Reshaping a nanobody against SdhE

A lone tryptophan, the only one in the target, sits in a helix at the site we are about to study. It belongs to SdhE from Alphaproteobacteria, an assembly factor that helps attach FAD to succinate dehydrogenase. Our binder is a nanobody. None of its variants has been made or assayed, so all structures and binding effects are computed.

The target sequence: MNATNALEIRRKRLMFRSAYRGMKELDLVIGAFSQAYVQGFDADALREYEAILDVPDSDLMDWLCGRSPVPAAMDTPTMRLLMNFDYVKTLR

The starting nanobody: QVQLQESGGGLVQPGGSLRLSCAASGSTSSILIMGWYRQAPGKQRELVAAISGQGNTKYADSVKGRFTISRDNAKNTVYLQMNSLKPEDTAVYYCTAFDLLRLRDYWGQGTQVTVSS

Predicted complex (target, then binder):
């Protein structure tokens, strides 16, 4: 499997995980984000994004809604992209 | 349920400033986005500014550099600092909040901003 094919398989897998986390509201938000960005992610962004998808739903909700700050250990370029995503146009 | 209460509107001269406030009360823990829309007589309602839970902002092109949105998550309050006001900014300004768990928008009743000499 060459590097390009492996990367595309990883993108497809993470897009599936984005849409089917198991919480309907987060599935909509994270699914919409993945549709907008994941096809353009390089290997570093995909690694960062996989770590985000491993975060418990309650922590993600707290960060998205501003109840808690994003921890420094999770403050990656990909996390900042997720927190900056234009949910107004996407979810309305 | 979320209730939104705007304040700070009024009459101001061109070039002047106003600061709008909007406090959210009720079931506010899942509010993803707060923001401001405005509607002038005979015009469609338009987005003015929006701010996410971590403080990331979006502005209409017509207000960039003049308006600043900010959010105090502890108080569930959003602010719109409006500087260098123009007659074209005259409108009813509506506070909005998007609730992620309920997947719906809440709207305030609006506050009038009038920019006139």
């Amino acid at each position: 499997m060459n590097a390009t094919n492996a990367l595309e398989i990883r993108r497809k897998r993470l897009m599936f995980r984005s849409a089917y986390r198991g919480m309907k509201e987060l599935d909509l938000v994270i699914g919409a984000f993945s549709q907008a960005y994941v096809q353009g992610f390089d290997a570093d962004a995909l690694r960062e994004y996989e770590a985000i998808l491993d975060v418990p739903d309650s922590d993600l909700m707290d960060w998205l809604c501003g109840r808690s700050p994003v921890p420094a250990a999770m403050d990656t370029p990909t996390m900042r992209l997720l927190m900056n995503f234009d949910y107004v146009k996407t979810l309305r | 349920q979320v209730q939104l209460q705007e304040s700070g509107g009024g009459l101001v001269q061109p070039g002047g400033s106003l600061r709008l406030s909007c406090a959210a009360s009720g079931s506010t823990s899942s509010i993803l986005i707060m923001g401001w829309y405005r509607q002038a007589p005979g015009k469609q309602r338009e987005l003015v500014a929006a701010i996410s839970g971590q403080g990331n902002t979006k502005y209409a092109d017509s207000v960039k550099g003049r308006f600043t949105i900010s959010r105090d998550n502890a108080k569930n309050t959003v602010y719109l600092q409006m500087n260098s006001l123009k007659p074209e900014d005259t409108a009813v300004y509506y506070c909005t909040a998007f609730d992620l768990l309920r997947l719906r928008d809440y709207w305030g009743q609006g506050t009038q901003v009038t920019v006139s000499s």

Residues are numbered sequentially along each chain, not by an antibody scheme. Each variant is built on and compared with the current lead, the best design so far, beginning with the starting nanobody.

What happens with S29A/K58R, which removes a hydroxyl in CDR1 and exchanges one positive side chain for another in CDR2?

Result: predicted binding is essentially unchanged, and the starting design stays. Binder A29 rests against target R67 as serine does. Like the lysine it replaces, R58 forms a salt bridge with target D86 while lying near the positive target K89, so the balance of attraction and repulsion probably changes little.

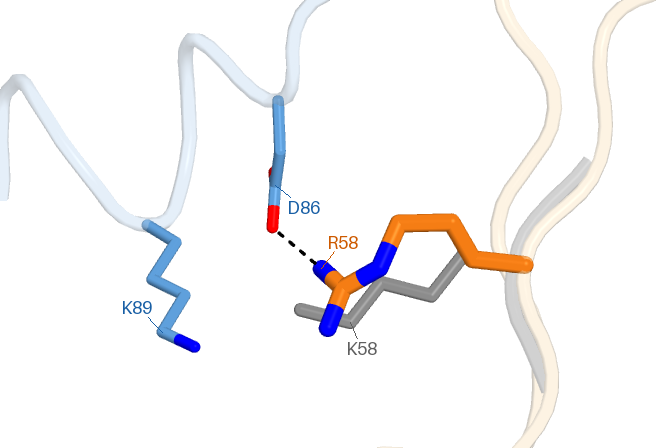
K58R beside target D86 and K89, with the old side chain gray, the new one orange and target residues blue. Here and below, any dashes link polar atoms that lie close in one sampled model; only those that persist from model to model count as bonds in the text.

How does L100Y, a change from leucine to tyrosine in CDR3, fare?

Result: it is predicted to bind far worse and is dropped. In the current lead, L100 nestles against target E25, V29 and M61. The variant has no reliable modelled placement, so we cannot inspect its contacts. A plausible reading is that this helical surface accommodates leucine but not a longer, rigid ring with a polar tip.

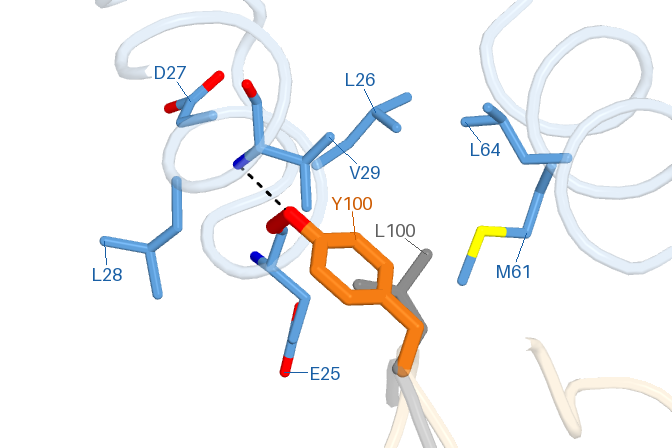
L100Y among target residues including E25, V29, M61 and L64.

What about Q54R, which puts arginine in CDR2?

Result: computed binding goes down sharply, and glutamine stays. Binder Q54 hydrogen-bonds to the backbone of target W63, our tryptophan, and of S68, while lying against W63 and M83. With arginine, the complex cannot be modelled with confidence. Backbone hydrogen bonds demand a particular reach and angle, which the longer, charged side chain may be unable to supply.

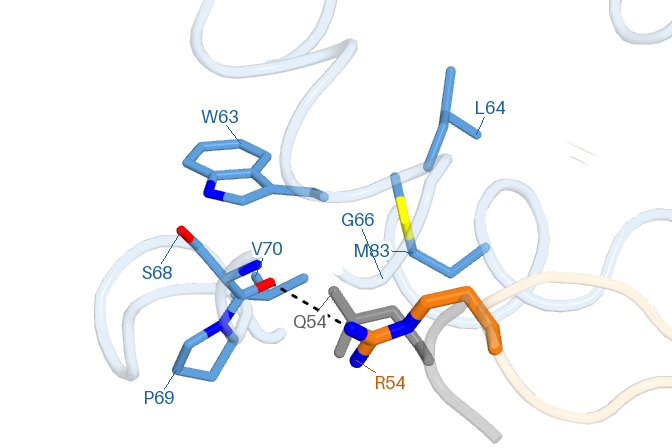
Q54R with target residues including W63, S68 and M83.

Suppose we place a negative charge in CDR2 with S52E. What would you expect?

Result: predicted binding is improved, and this variant becomes the current lead. Serine only grazes target M83, whereas glutamate reaches target Y87, packing against it and hydrogen-bonding to its backbone. Binder L100 also gains contact with target C65, while framework N73 loses its packing on target G66. The gains apparently outweigh the cost of bringing glutamate near the negative target D86.

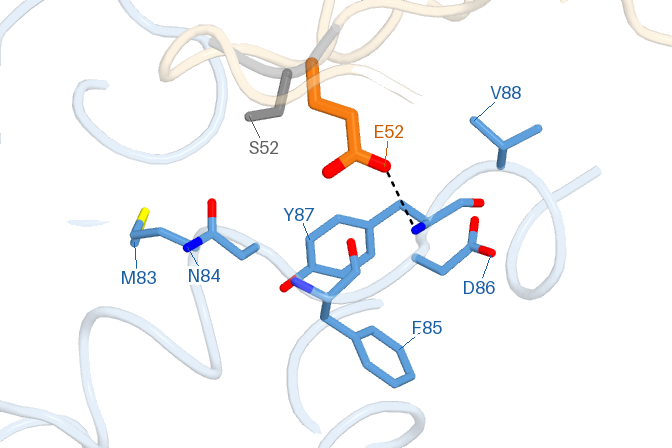
S52E beside the target stretch from M83 to V88.

What does S29A do on its own?

Result: it is predicted to be harmless but brings no gain, so it is not kept. Either side chain lies against target R67, suggesting that the serine hydroxyl contributes little there.

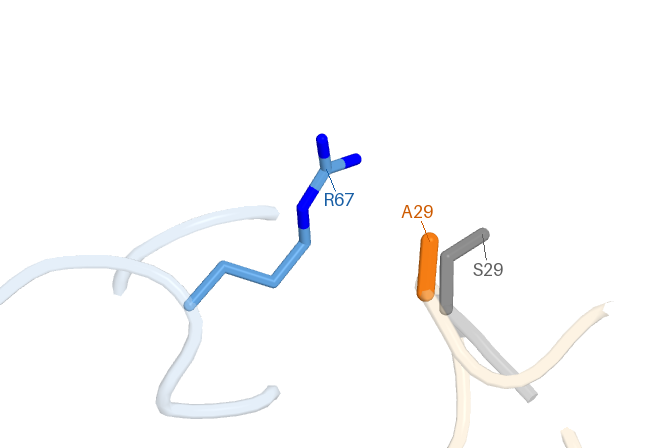
S29A next to target R67.

How does F98M, an exchange of hydrophobic residues in CDR3, turn out?

Result: this is a much poorer predicted binder, and phenylalanine stays. Its ring lies against target L91 and R92 at the end of the chain, while the methionine variant yields no trustworthy arrangement. A broad, flat ring may give support that a slim, flexible chain cannot.

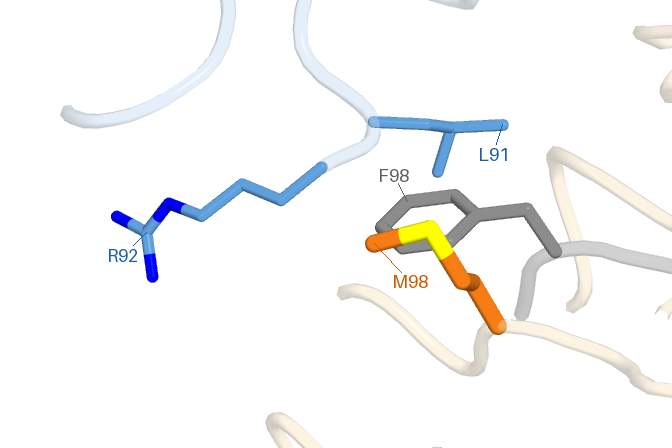
F98M with target L91 and R92.

Back in CDR2, what follows from Q54H?

Result: predicted binding is reduced, and the current lead stands. Histidine still touches target M83, but loses the packing on W63 and the hydrogen bonds to the W63 and S68 backbone. Elsewhere, binder A50 meets target V88 and L100 leaves target C65. Taken with Q54R, this suggests that polarity alone is not enough, and that glutamine's length and geometry matter.

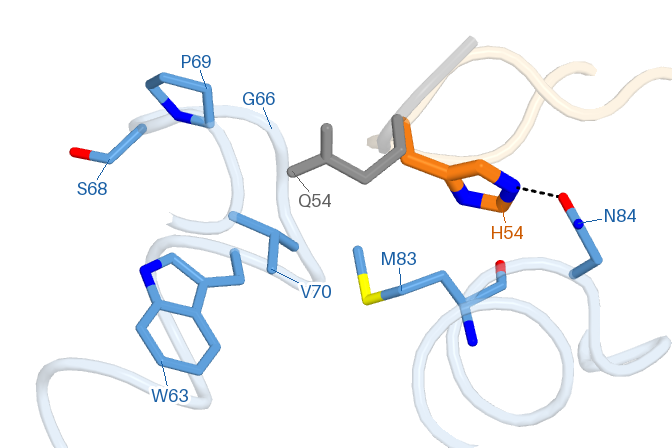
Q54H with target residues including W63, S68 and M83.

What if CDR2 receives an aromatic ring through N56F?

Result: the substitution is predicted to be very harmful and is discarded. In the current lead, N56 sits against target N84, a pairing of small polar side chains. No dependable complex emerges for phenylalanine, so we can only infer that it is too bulky or too nonpolar for this spot.

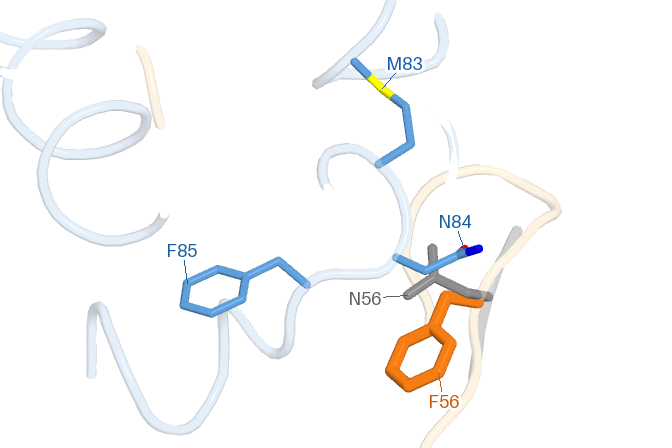
N56F, overlaid on the earlier design's pose, with target M83, N84 and F85.

Where does E52T/D105E take us, with a shorter side chain in CDR2 and a longer one in CDR3?

Result: computed binding goes down, and neither substitution is kept. Binder E105 preserves the salt bridge that aspartate makes with target R92. T52 escapes the repulsion from target D86, but gives up the packing and hydrogen bond at Y87 and only brushes M83. That loss is the likelier cause, although this pair cannot separate the two effects.

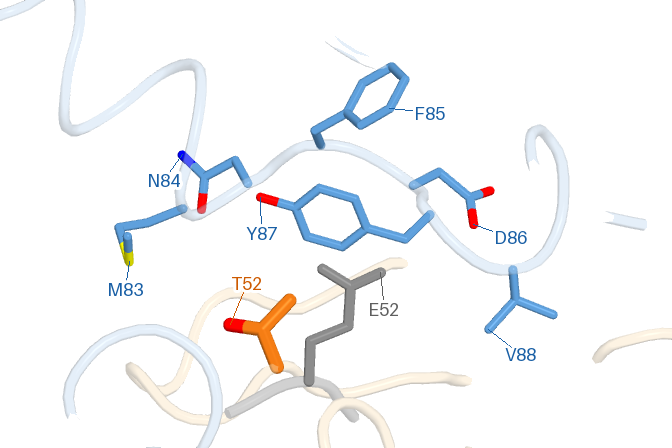
E52T with target residues including M83, D86 and Y87.

What is your guess for G53I, which gives a CDR2 glycine a branched side chain?

Result: it is predicted to bind much worse, so glycine remains. G53 lies just within reach of target L64, C65 and G66, and the isoleucine variant cannot be placed reliably. Sparse contact need not mean spare room: glycine may permit a close approach, or a loop shape that isoleucine cannot adopt.

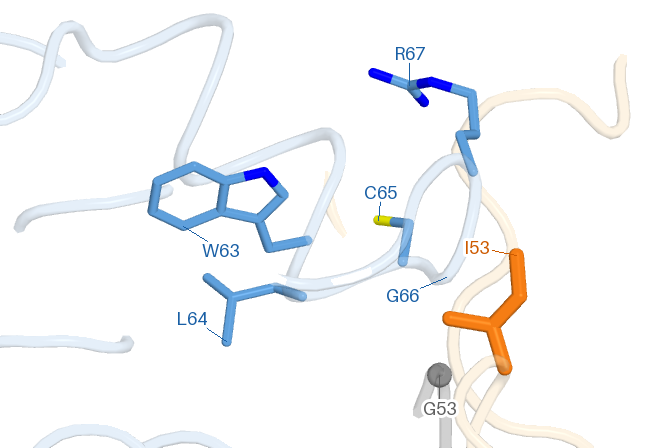
G53I, overlaid on the earlier design's pose, with target W63 through R67.

What do two CDR1 substitutions, S29A/L32F, do together?

Result: predicted binding is about the same, and the current lead is retained. Binder A29 keeps the contact with target R67. F32 touches target L64 and Y87, as leucine does, and extends to C65 and L91. The wider contact brings no predicted benefit, for reasons the contacts do not reveal.

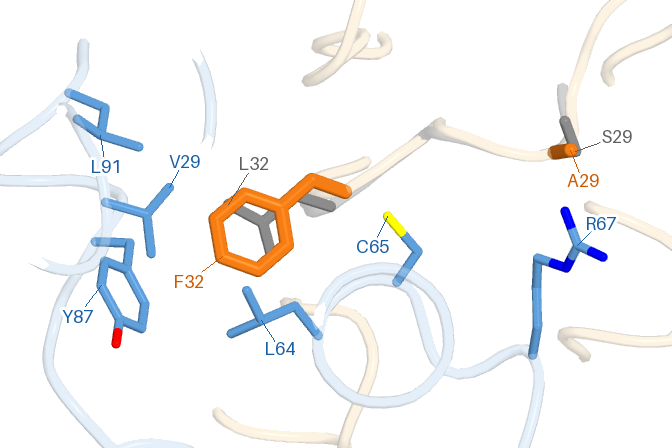
S29A/L32F with target residues including L64, C65, R67, Y87 and L91.

And I33R, which trades a hydrophobic CDR1 residue for a positive one?

Result: it is predicted to be helpful, and joins S52E in the current lead. Isoleucine contacts target Y87, V88 and R92; arginine keeps only the V88 packing and lies near the like-charged R92. Its neighbors shift, however. Binder F98 gains target V88 and L100 gains target L64 and Y87, while E52 loses its hold on Y87 and N56 leaves target N84. Arginine's own contacts do not explain the improvement, which may come from closer seating of CDR3.

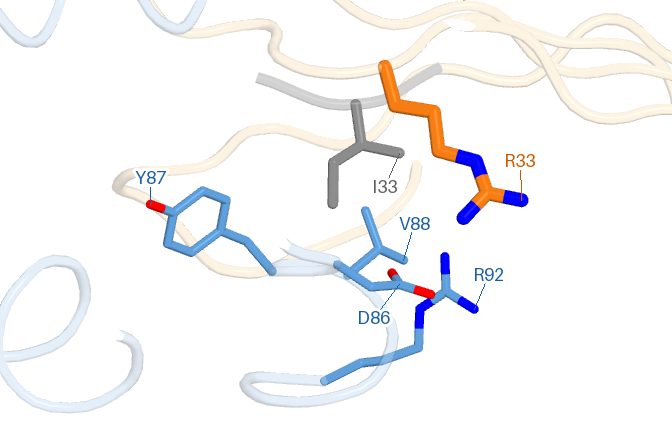
I33R with target D86, Y87, V88 and R92.

How about E52D/F98Y, which shortens an acid in CDR2 and adds a hydroxyl in CDR3?

Result: predicted binding is greatly reduced, and both are set aside. In the current lead, E52 is near target D86 and F98 rests on target V88 and R92. The variant gives no credible binding geometry. The hydroxyl might be hard to bury, or the shorter acid badly placed, but neither substitution can be blamed alone.

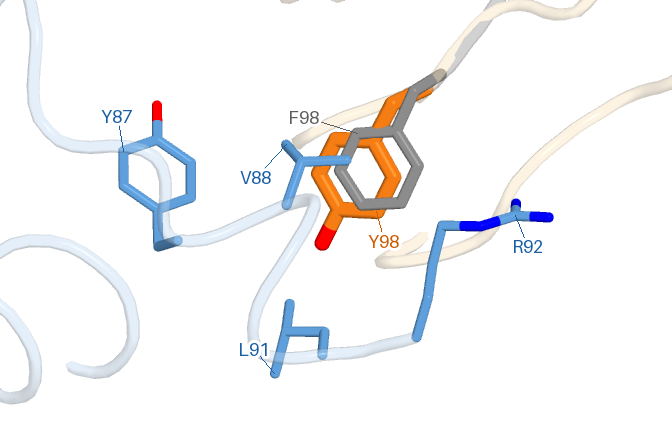
F98Y with target Y87, V88, L91 and R92.

What does S29A/L32F do on the current lead, which now carries R33?

Result: this is a better predicted binder, and both substitutions are carried forward. Here binder L32 touches only target Y87, while F32 spans Y87 and V88. Position 29 eases away from target R67, with alanine just skimming it and C65. The ring is a plausible source of the gain, though it is not isolated here. The same pair is neutral alongside I33, so a substitution's value can depend on its neighbors.

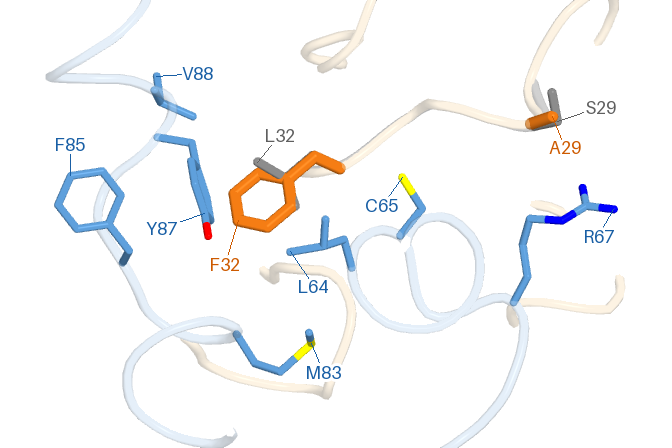
S29A/L32F with target residues including C65, R67, Y87 and V88.

What comes of F32G, which puts glycine at that CDR1 position?

Result: it is predicted to bind worse, and F32 stays. The ring's packing on target Y87 and V88 gives way to faint contact with L64, C65 and Y87. Hydrogen bonds appear from binder A29 to target R67 and from R33 and E52 to target Y87, but F98 loses target R92 and L100 loses target V29. The new polar contacts seem unable to repay the lost packing.

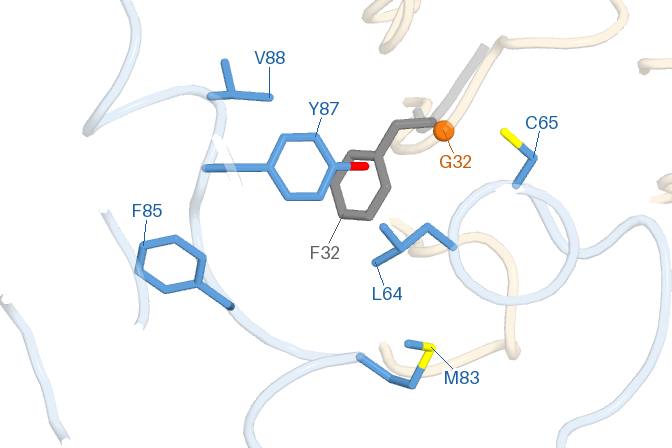
F32G with target residues including L64, C65, Y87 and V88.

What would you predict for I31Y, one position earlier in CDR1?

Result: computed binding goes down, and isoleucine is retained. Either residue scarcely reaches target C65. Elsewhere, the backbone of binder A29 gains a hydrogen bond to target R67, N73 settles against target G66, and E52 moves away from target D86. None of this looks unfavorable, so the contacts leave the decline unexplained.

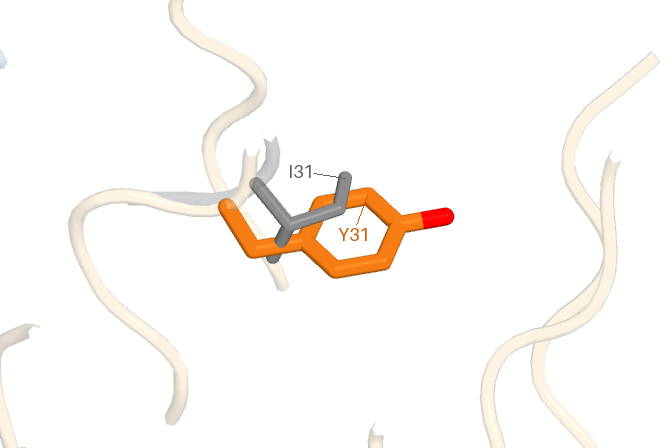
I31Y, with no target residue close enough to be drawn.

The best design overall is therefore S29A/L32F/I33R/S52E. It is predicted to bind far better than the starting nanobody, and its interface is modelled with confidence.

Its sequence: QVQLQESGGGLVQPGGSLRLSCAASGSTASIFRMGWYRQAPGKQRELVAAIEGQGNTKYADSVKGRFTISRDNAKNTVYLQMNSLKPEDTAVYYCTAFDLLRLRDYWGQGTQVTVSS

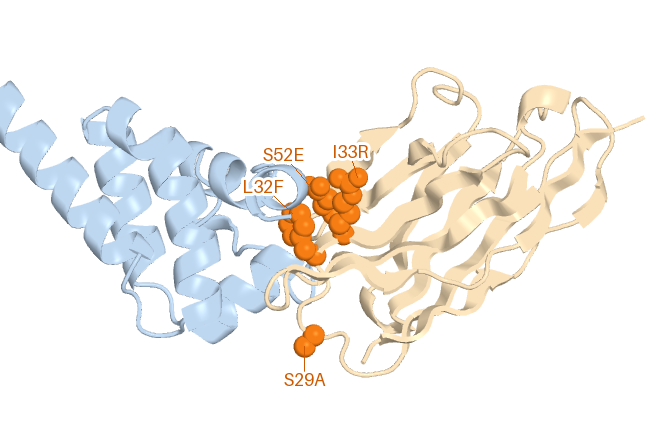
The whole final complex, with the target pale blue, the binder pale orange and side chains that differ from the start as orange spheres.

So what does SdhE want from a binder? The predictions favor well-fitted hydrophobic packing: phenylalanine at binder position 32 against target Y87 and V88, phenylalanine at 98 against V88 and R92, and leucine at 100 against V29, L64 and Y87. They favor glutamine at 54 for the backbone of target W63 and S68, with glycine beside it at 53. Arginine at 33 and glutamate at 52 are also favored despite nearby like charges, although the glutamate's initial contacts with Y87 do not survive in the final model.

Around this core, binder L101 meets target E25 and M61, L103 meets L91, an acid at 105 pairs with R92, and framework R71 and N73 hydrogen-bond to the backbone of target C65 and G66, respectively. No variant isolates these supporting contacts.

The predictions argue against tyrosine at binder positions 31 and 100, bulky hydrophobic residues at 53 and 56, arginine or histidine at 54, and removing the rings at 32 and 98. Throughout, they favor side chains whose shape suits both the target and their own neighbors.